# Side-chain chemistry at an antibody interface with protocadherin-10

The site considered here, on a cadherin domain of human protocadherin-10, poses a problem of mixed charge. Acidic and basic side chains lie close together across a short helix, strands and loops containing proline and glycine. A binder must compensate for the water it displaces from these groups while fitting the shape of the backbone.

The target sequence was: DQPVYTVSLPENSPPGTLVIQLNATDPDEGQNGEVVYSFSSHISPRARELFGLSPRTGRLEVSGELDYEESPVYQVYVQAKDLGPNAVPAHCKVLVRVLDANDNAPEI

The starting antibody Fv was: VH: EVQLVQSGAEVKKPGSSVKVSCKASGYTSTGGLMHWVRQAPGQGLEWIGEIGLRRGRTNYNQKFKDRATLTVDKSTSTAYMELSSLRSEDTAVYYCARKGLRIDTWGAFGIWGQGTLVTVSS VL: DIQMTQSPSSVSASVGDRVTITCKASQGISDYLAWYQQKPGKSPKLLIYAADTRPSGVPSRFSDSGSGTDFTLTISSLQPEDFATYFCQQYYEGPLTFGGGTKVEIK

Residues are numbered sequentially along each chain, without an antibody numbering scheme. Binder residues are marked heavy or light, and all others belong to the target. The structures and binding outcomes are predictions, with no affinity measurements behind them. Each mutant was built on, and compared with, the best design so far, called the working design.

## Loops facing the target's helix and strands

The first mutant, heavy G32H/T105H, replaced a glycine that grazed E49 and L50 and a threonine that grazed G52, L53 and S63. The pair was predicted to weaken the interaction with the target greatly. No reliable pose emerged. Imidazole rings may have been too bulky for these positions, although neither mutation was tested alone.

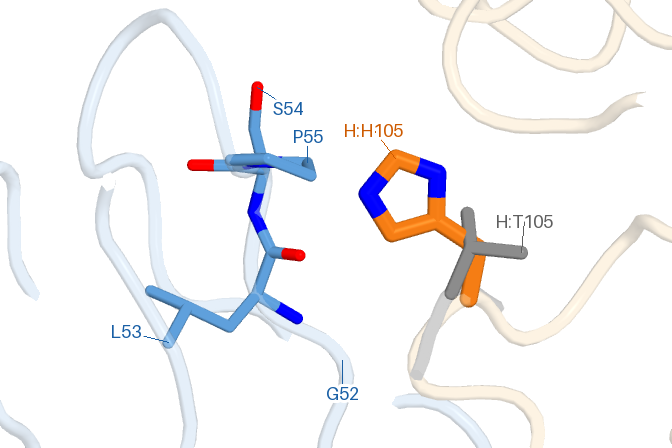
Heavy T105H is shown near target G52, L53, S54 and P55, with the old side chain gray, the new one orange and target residues blue. Each close-up shows one of several predicted models, with close polar atoms joined by dashes; some don't hold up in repeat predictions, and the text doesn't count them.

Light D52G removed a CDR-L2 aspartate that formed a salt bridge with R56. Judged against the working design, the mutant's predicted hold on the target was looser. Glycine made no lasting contact, and light Y32 lost its packing against E61. The charge pair probably helped to seat the light chain.

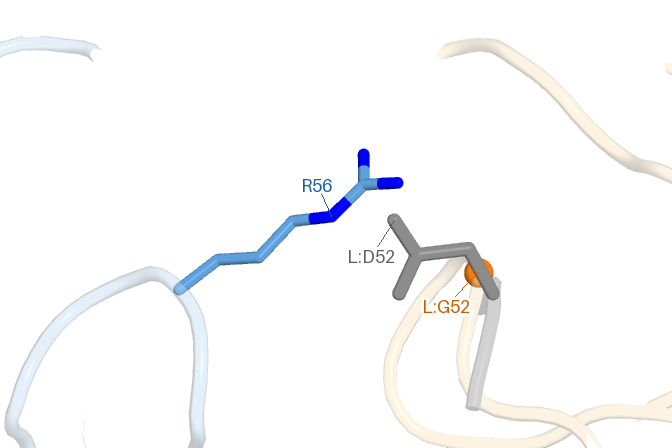
Light D52G is shown beside target R56.

Heavy S29H/T105I altered a serine that hydrogen-bonded to E49 and the threonine lying near G52, L53 and S63. In this mutant, the modelled interaction was severely weakened. The binder could not be placed with confidence. Loss of the serine's hydrogen bond or crowding by either larger side chain could have been responsible.

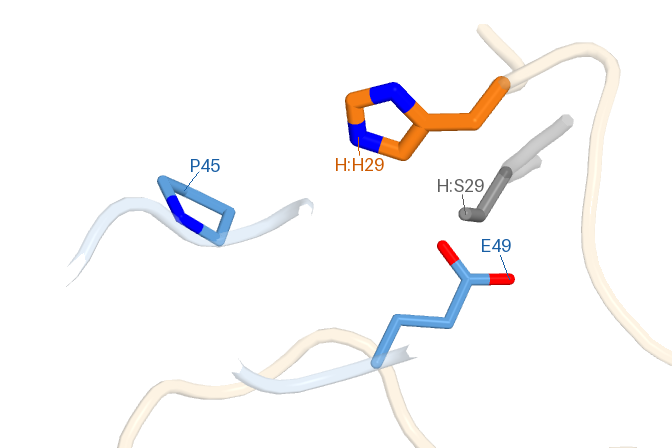
Heavy S29H is shown near target P45 and E49.

Light S30D/Y32D changed a serine that brushed T57 and a tyrosine that lay against R59 and E61, hydrogen-bonding to the latter. When the pair was modelled, the complex was stabilized, and this mutant became the working design. Both aspartates formed salt bridges with R59. Their combined attraction apparently outweighed the loss of the ring and the closeness of light D32 to the like-charged E61.

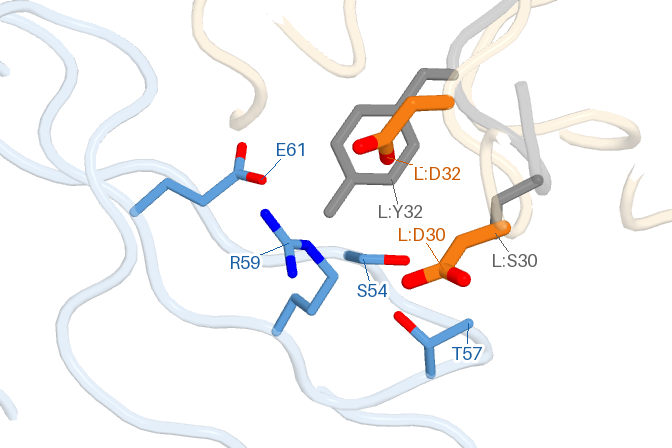
Light S30D/Y32D is shown with target S54, T57, R59 and E61.

Heavy T105S removed a methyl group from the threonine that skimmed G52, L53 and S63. Predicted binding stayed about level, and the mutation was not kept. Serine made no persistent contact, suggesting that the threonine's marginal contacts contributed little.

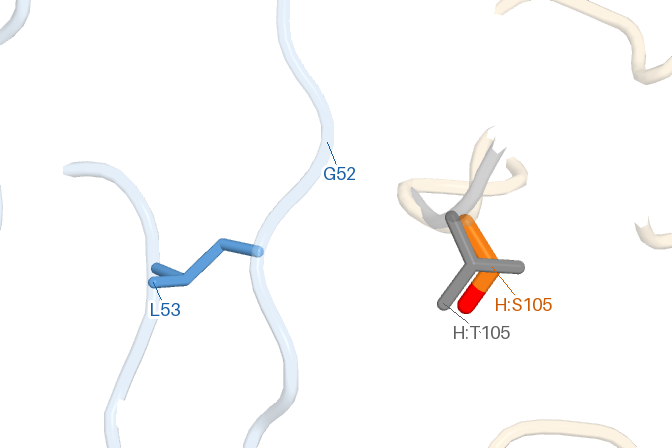
Heavy T105S is shown beside target G52 and L53.

## Heavy-chain contacts from P15 to the helix

Heavy L33Y replaced a CDR-H1 leucine resting on P15, S63 and G64. With tyrosine in place, the complex was expected to be more stable, and the mutation was carried forward. The ring packed against P15, G64 and E65. Hydrogen bonds were gained from heavy S29 to E49 and from the backbones of heavy G31 and heavy L53 to E65, although heavy R54 lost its salt bridge with E70. The broader side chain may have settled the neighbouring loops against the target.

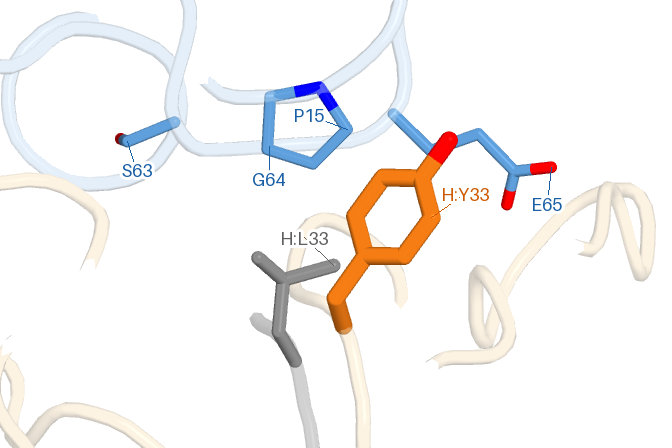
Heavy L33Y is shown with target P15, S63, G64 and E65.

Heavy K99R/L101P exchanged a CDR-H3 lysine packed against E49 and S63 and a leucine that scarcely reached R48. Together, the mutations were predicted to strengthen the interaction, and both entered the working design. The arginine packed against E49 and hydrogen-bonded to S63 and the backbone of R48, E49 and F51, while the proline had no stable contact. A guanidinium group can donate hydrogen bonds over a wider span than lysine's amine, and proline may have stiffened the loop, but their contributions were not separated.

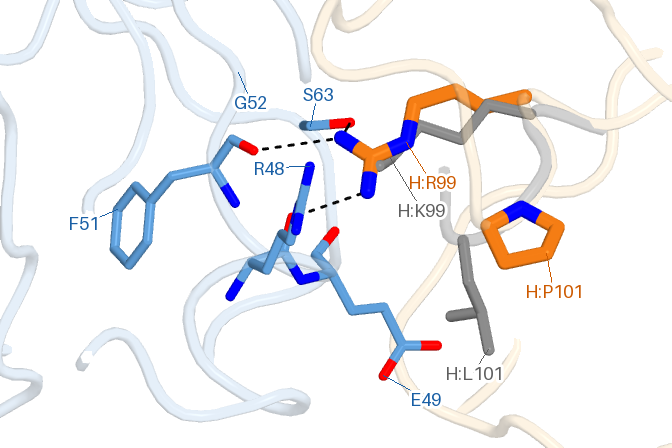
Heavy K99R/L101P is shown with target R48, E49, F51, G52 and S63.

Heavy D104T replaced an aspartate that lay against F39, formed a salt bridge with R48 and shared a backbone hydrogen bond with L53. The predicted hold was neither appreciably firmer nor looser, so the aspartate stayed. Threonine kept the backbone bond and added a side-chain bond to the L53 backbone, while the backbone of heavy P101 bonded to R48. These gains may have offset the lost salt bridge and packing.

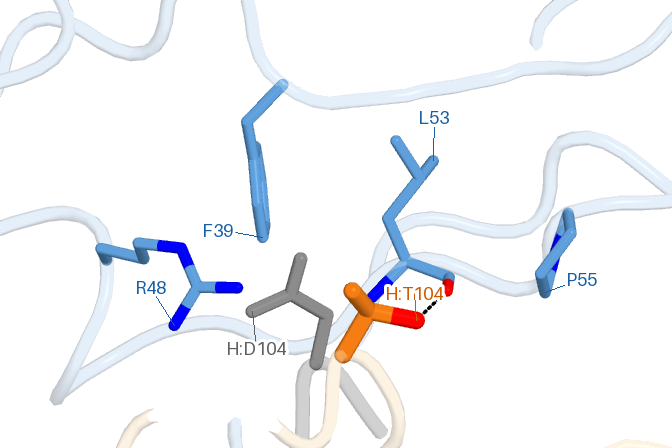
Heavy D104T is shown with target F39, R48, L53 and P55.

Heavy R98I removed an arginine paired with E49. In this mutant, the computed interaction was greatly weakened. Isoleucine found no steady partner, heavy R99 stopped packing against E49, and heavy R57 lost a salt bridge with E65. The original charge pair therefore seemed to support contacts beyond its own.

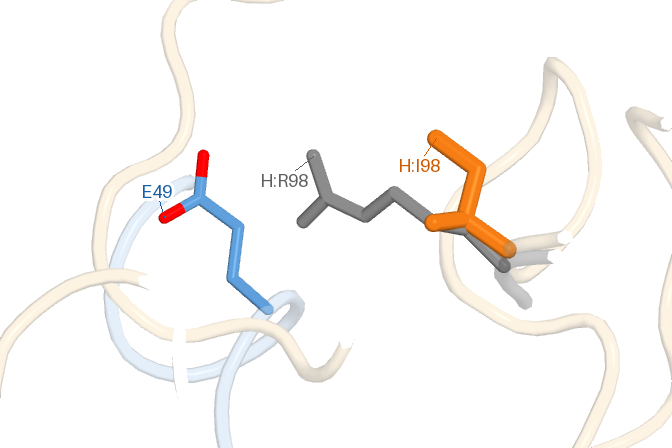
Heavy R98I is shown beside target E49.

## CDR-H2 and the acidic loops

Heavy R55N changed an arginine that formed salt bridges with E11 and D67, packed against E65 and D67, and bonded to E65 through its backbone. When it was modelled, the complex was strongly destabilized. No dependable pose was found. A short, neutral amide presumably could not replace a long cation spanning these carboxylates.

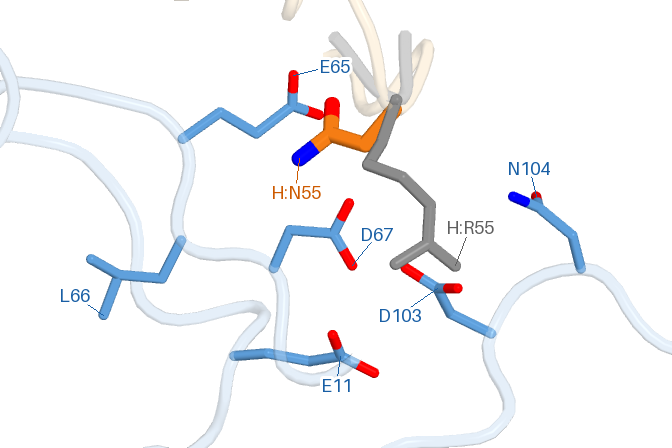
Heavy R55N, laid onto the earlier design's pose, is shown near target E11, E65, L66 and D67.

Heavy G52Y/light T53M enlarged two residues that made only glancing contact, with E65 and P55 respectively. Predicted binding dropped sharply. The pose was too uncertain for contacts to explain the result. A tyrosine in place of glycine could plausibly have crowded CDR-H2, but an effect of the methionine could not be excluded.

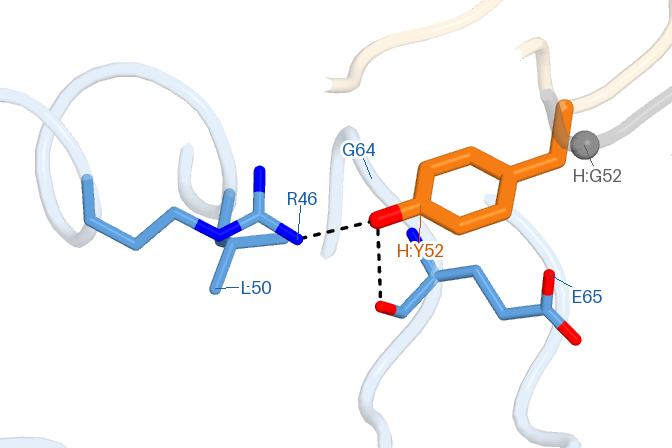
Heavy G52Y is shown with target R46, L50, G64 and E65.

Heavy R55H/G56M replaced the arginine bridging E11 and D67 and the adjacent glycine, both of which bonded to E65 through their backbones. With these mutations, the complex was expected to be much less stable. Neither new residue held a contact, and heavy R54 and heavy R57 lost packing against E70 and E11 respectively. Histidine, like asparagine, is shorter than arginine and largely uncharged, which offered a common explanation, though losing the glycine may also have distorted the turn.

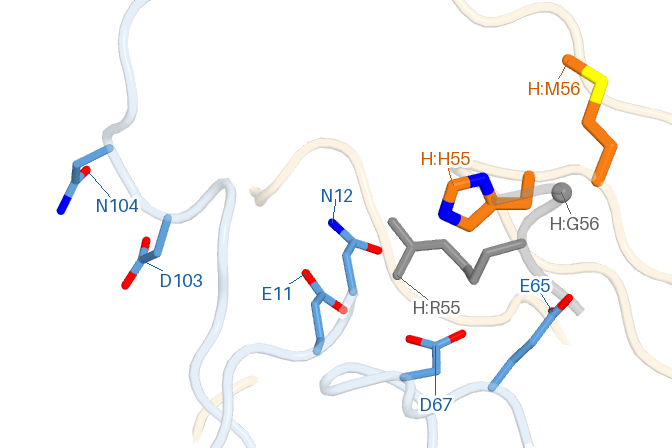
Heavy R55H/G56M is shown near target E11, N12, E65 and D67.

Heavy R57N/W106R altered an arginine that formed salt bridges with E11 and E65 and bonded to the backbone of E11 and L66, together with a tryptophan covering P15, G16, E61 and S63. The combination was predicted to weaken the interaction. Asparagine contacted only E65, and heavy E50 lost its packing against P15. The new arginine kept the tryptophan's partners and added a salt bridge with E61, which apparently did not make up for the combined losses.

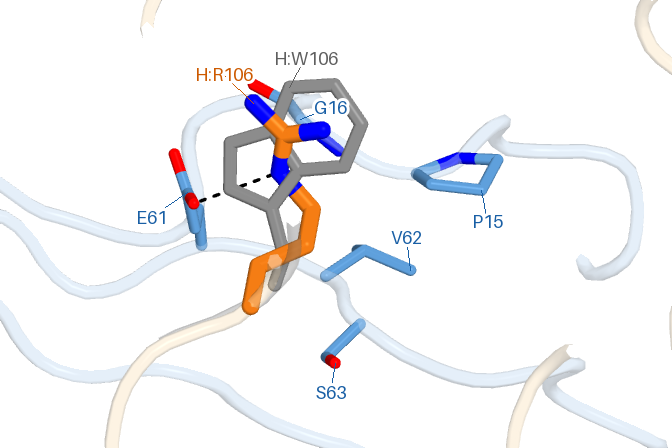
Heavy W106R is shown with target P15, G16, E61, V62 and S63.

## The periphery and the surface around P15 and E65

Light E93R reversed the charge of a CDR-L3 residue with no regular target contact. Against the working design, the predicted hold was essentially unchanged, and the mutation was not adopted. Arginine likewise found no partner, so the position was probably too remote for its charge to matter.

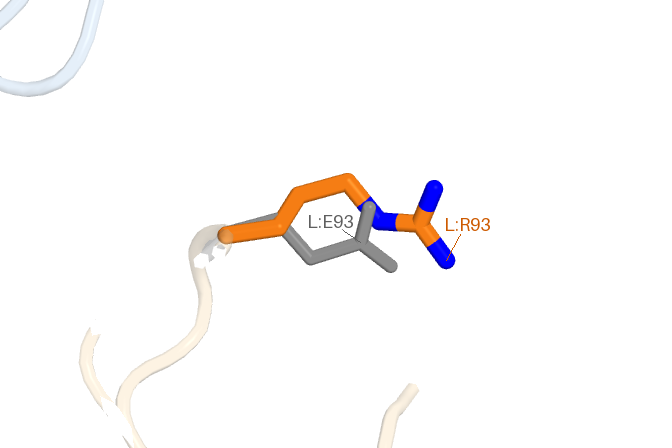
Light E93R is shown, with no target residue close enough to be drawn.

Heavy Y33S/R57Q shortened the tyrosine lying on P15, G64 and E65 and neutralized the arginine paired with E11 and E65. In this mutant, the predicted interaction was greatly weakened. No trustworthy pose remained, plausibly because aromatic packing and charge pairing around E65 were removed together.

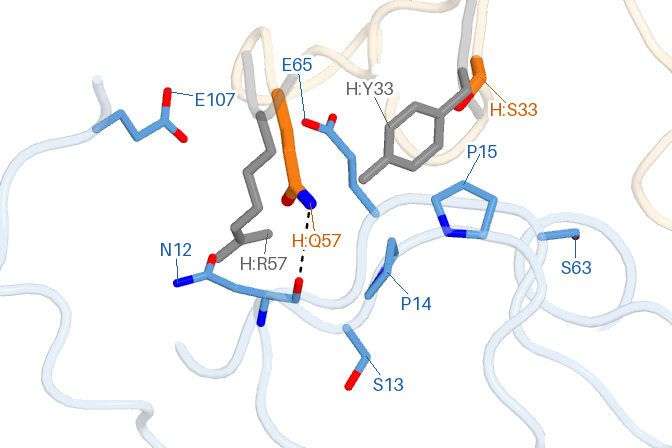
Heavy Y33S/R57Q is shown near target N12, P15, S63 and E65.

Heavy Y33W/light D32Y enlarged the ring on P15, G64 and E65 and restored tyrosine in place of an aspartate paired with R59. On modelling, the complex was strongly destabilized. Tryptophan kept the packing and bonded to the G64 backbone, while the tyrosine hydrogen-bonded to R59 and E61. However, the light chain's salt bridges with R59 disappeared, as did that of heavy R57 with E11. The new hydrogen bonds seemed a poor exchange for these charge pairs, though neither mutation could be blamed alone.

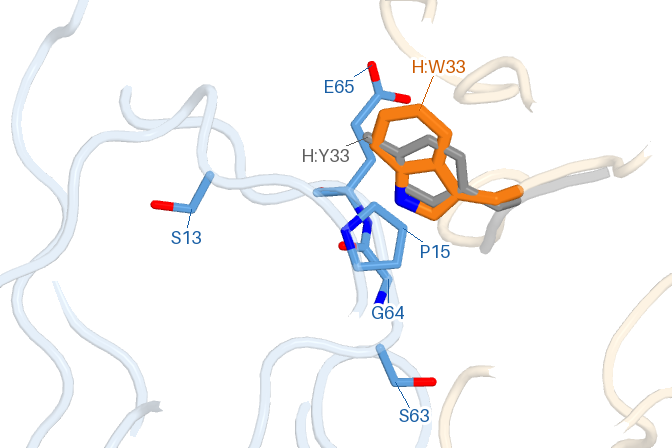
Heavy Y33W is shown with target S13, P15, S63, G64 and E65.

Heavy R54K replaced an arginine that lay near the like-charged R46, packed against D67 and E70, and formed a salt bridge with D67. Predicted binding stayed roughly level, and arginine was retained. Lysine kept the backbone bond to E65 and paired with both D67 and E70, suggesting that either cation could serve here.

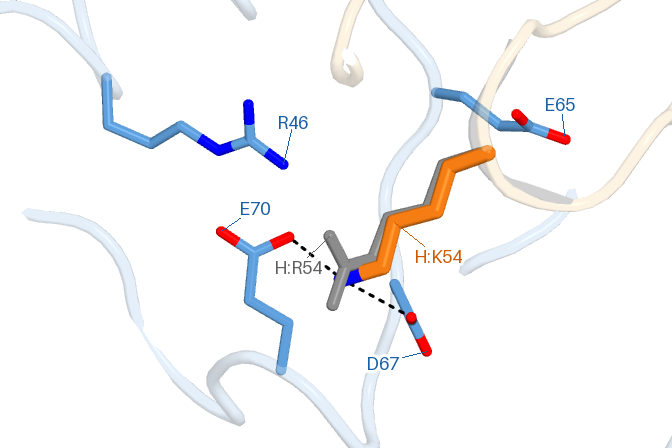
Heavy R54K is shown with target R46, E65, D67 and E70.

Heavy Y33L/D104N returned the tyrosine on P15, G64 and E65 to leucine and neutralized the aspartate paired with R48. The resulting complex was expected to be less stable. Leucine packed against P15, S63 and G64, and the backbone bonds from heavy G31 and heavy L53 to E65 were lost. Asparagine kept its contacts with target F39 and L53 and hydrogen-bonded to R48. Since heavy L33Y alone had helped and heavy D104T had been tolerated, losing the tyrosine was the likelier cause.

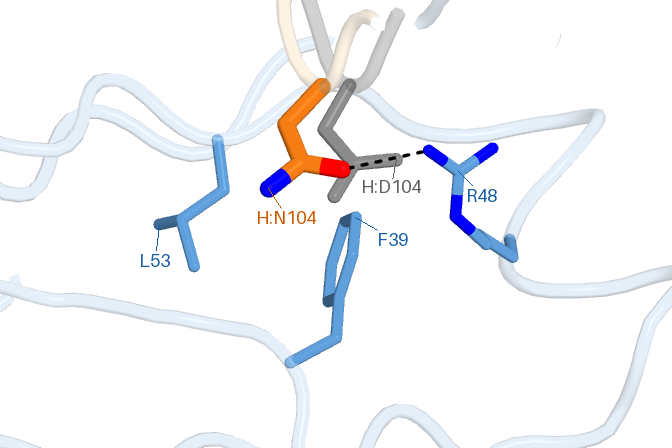
Heavy D104N is shown with target F39, R48 and L53.

## The interface as a whole

The best design overall combined heavy L33Y/K99R/L101P with light S30D/Y32D and was predicted to bind far better than the starting Fv.

Its sequence was: VH: EVQLVQSGAEVKKPGSSVKVSCKASGYTSTGGYMHWVRQAPGQGLEWIGEIGLRRGRTNYNQKFKDRATLTVDKSTSTAYMELSSLRSEDTAVYYCARRGPRIDTWGAFGIWGQGTLVTVSS VL: DIQMTQSPSSVSASVGDRVTITCKASQGIDDDLAWYQQKPGKSPKLLIYAADTRPSGVPSRFSDSGSGTDFTLTISSLQPEDFATYFCQQYYEGPLTFGGGTKVEIK

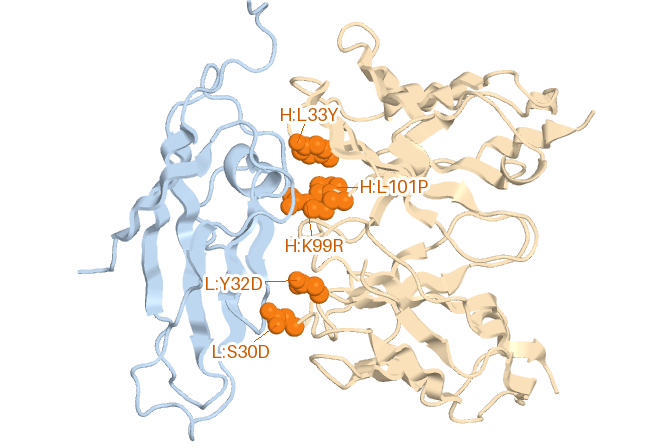
The final complex is shown with the target pale blue, the binder pale orange and side chains that differ from the start as orange spheres.

The predictions favored a binder that matched charge locally. On the heavy chain, this meant arginine at 55 and 57 facing E11, E65 and D67, arginine at 98 facing E49, and either arginine or lysine at 54. On the light chain, it meant aspartates at 30 and 32 for R59 and at 52 for R56. Tyrosine at heavy 33 suited the surface of P15, G64 and E65, with heavy W106 packing alongside. Arginine at heavy 99, introduced with proline at heavy 101, supplied hydrogen bonds to the backbone around the helix. Heavy 104 tolerated a threonine that preserved the backbone bond to target L53, while heavy 105 tolerated serine and light 93 a charge reversal.

The predictions disfavored removing the charges at heavy 55, heavy 98 or light 52. They also argued against added bulk at heavy 29, 32, 52, 56 and 105, although that evidence came only from paired mutations.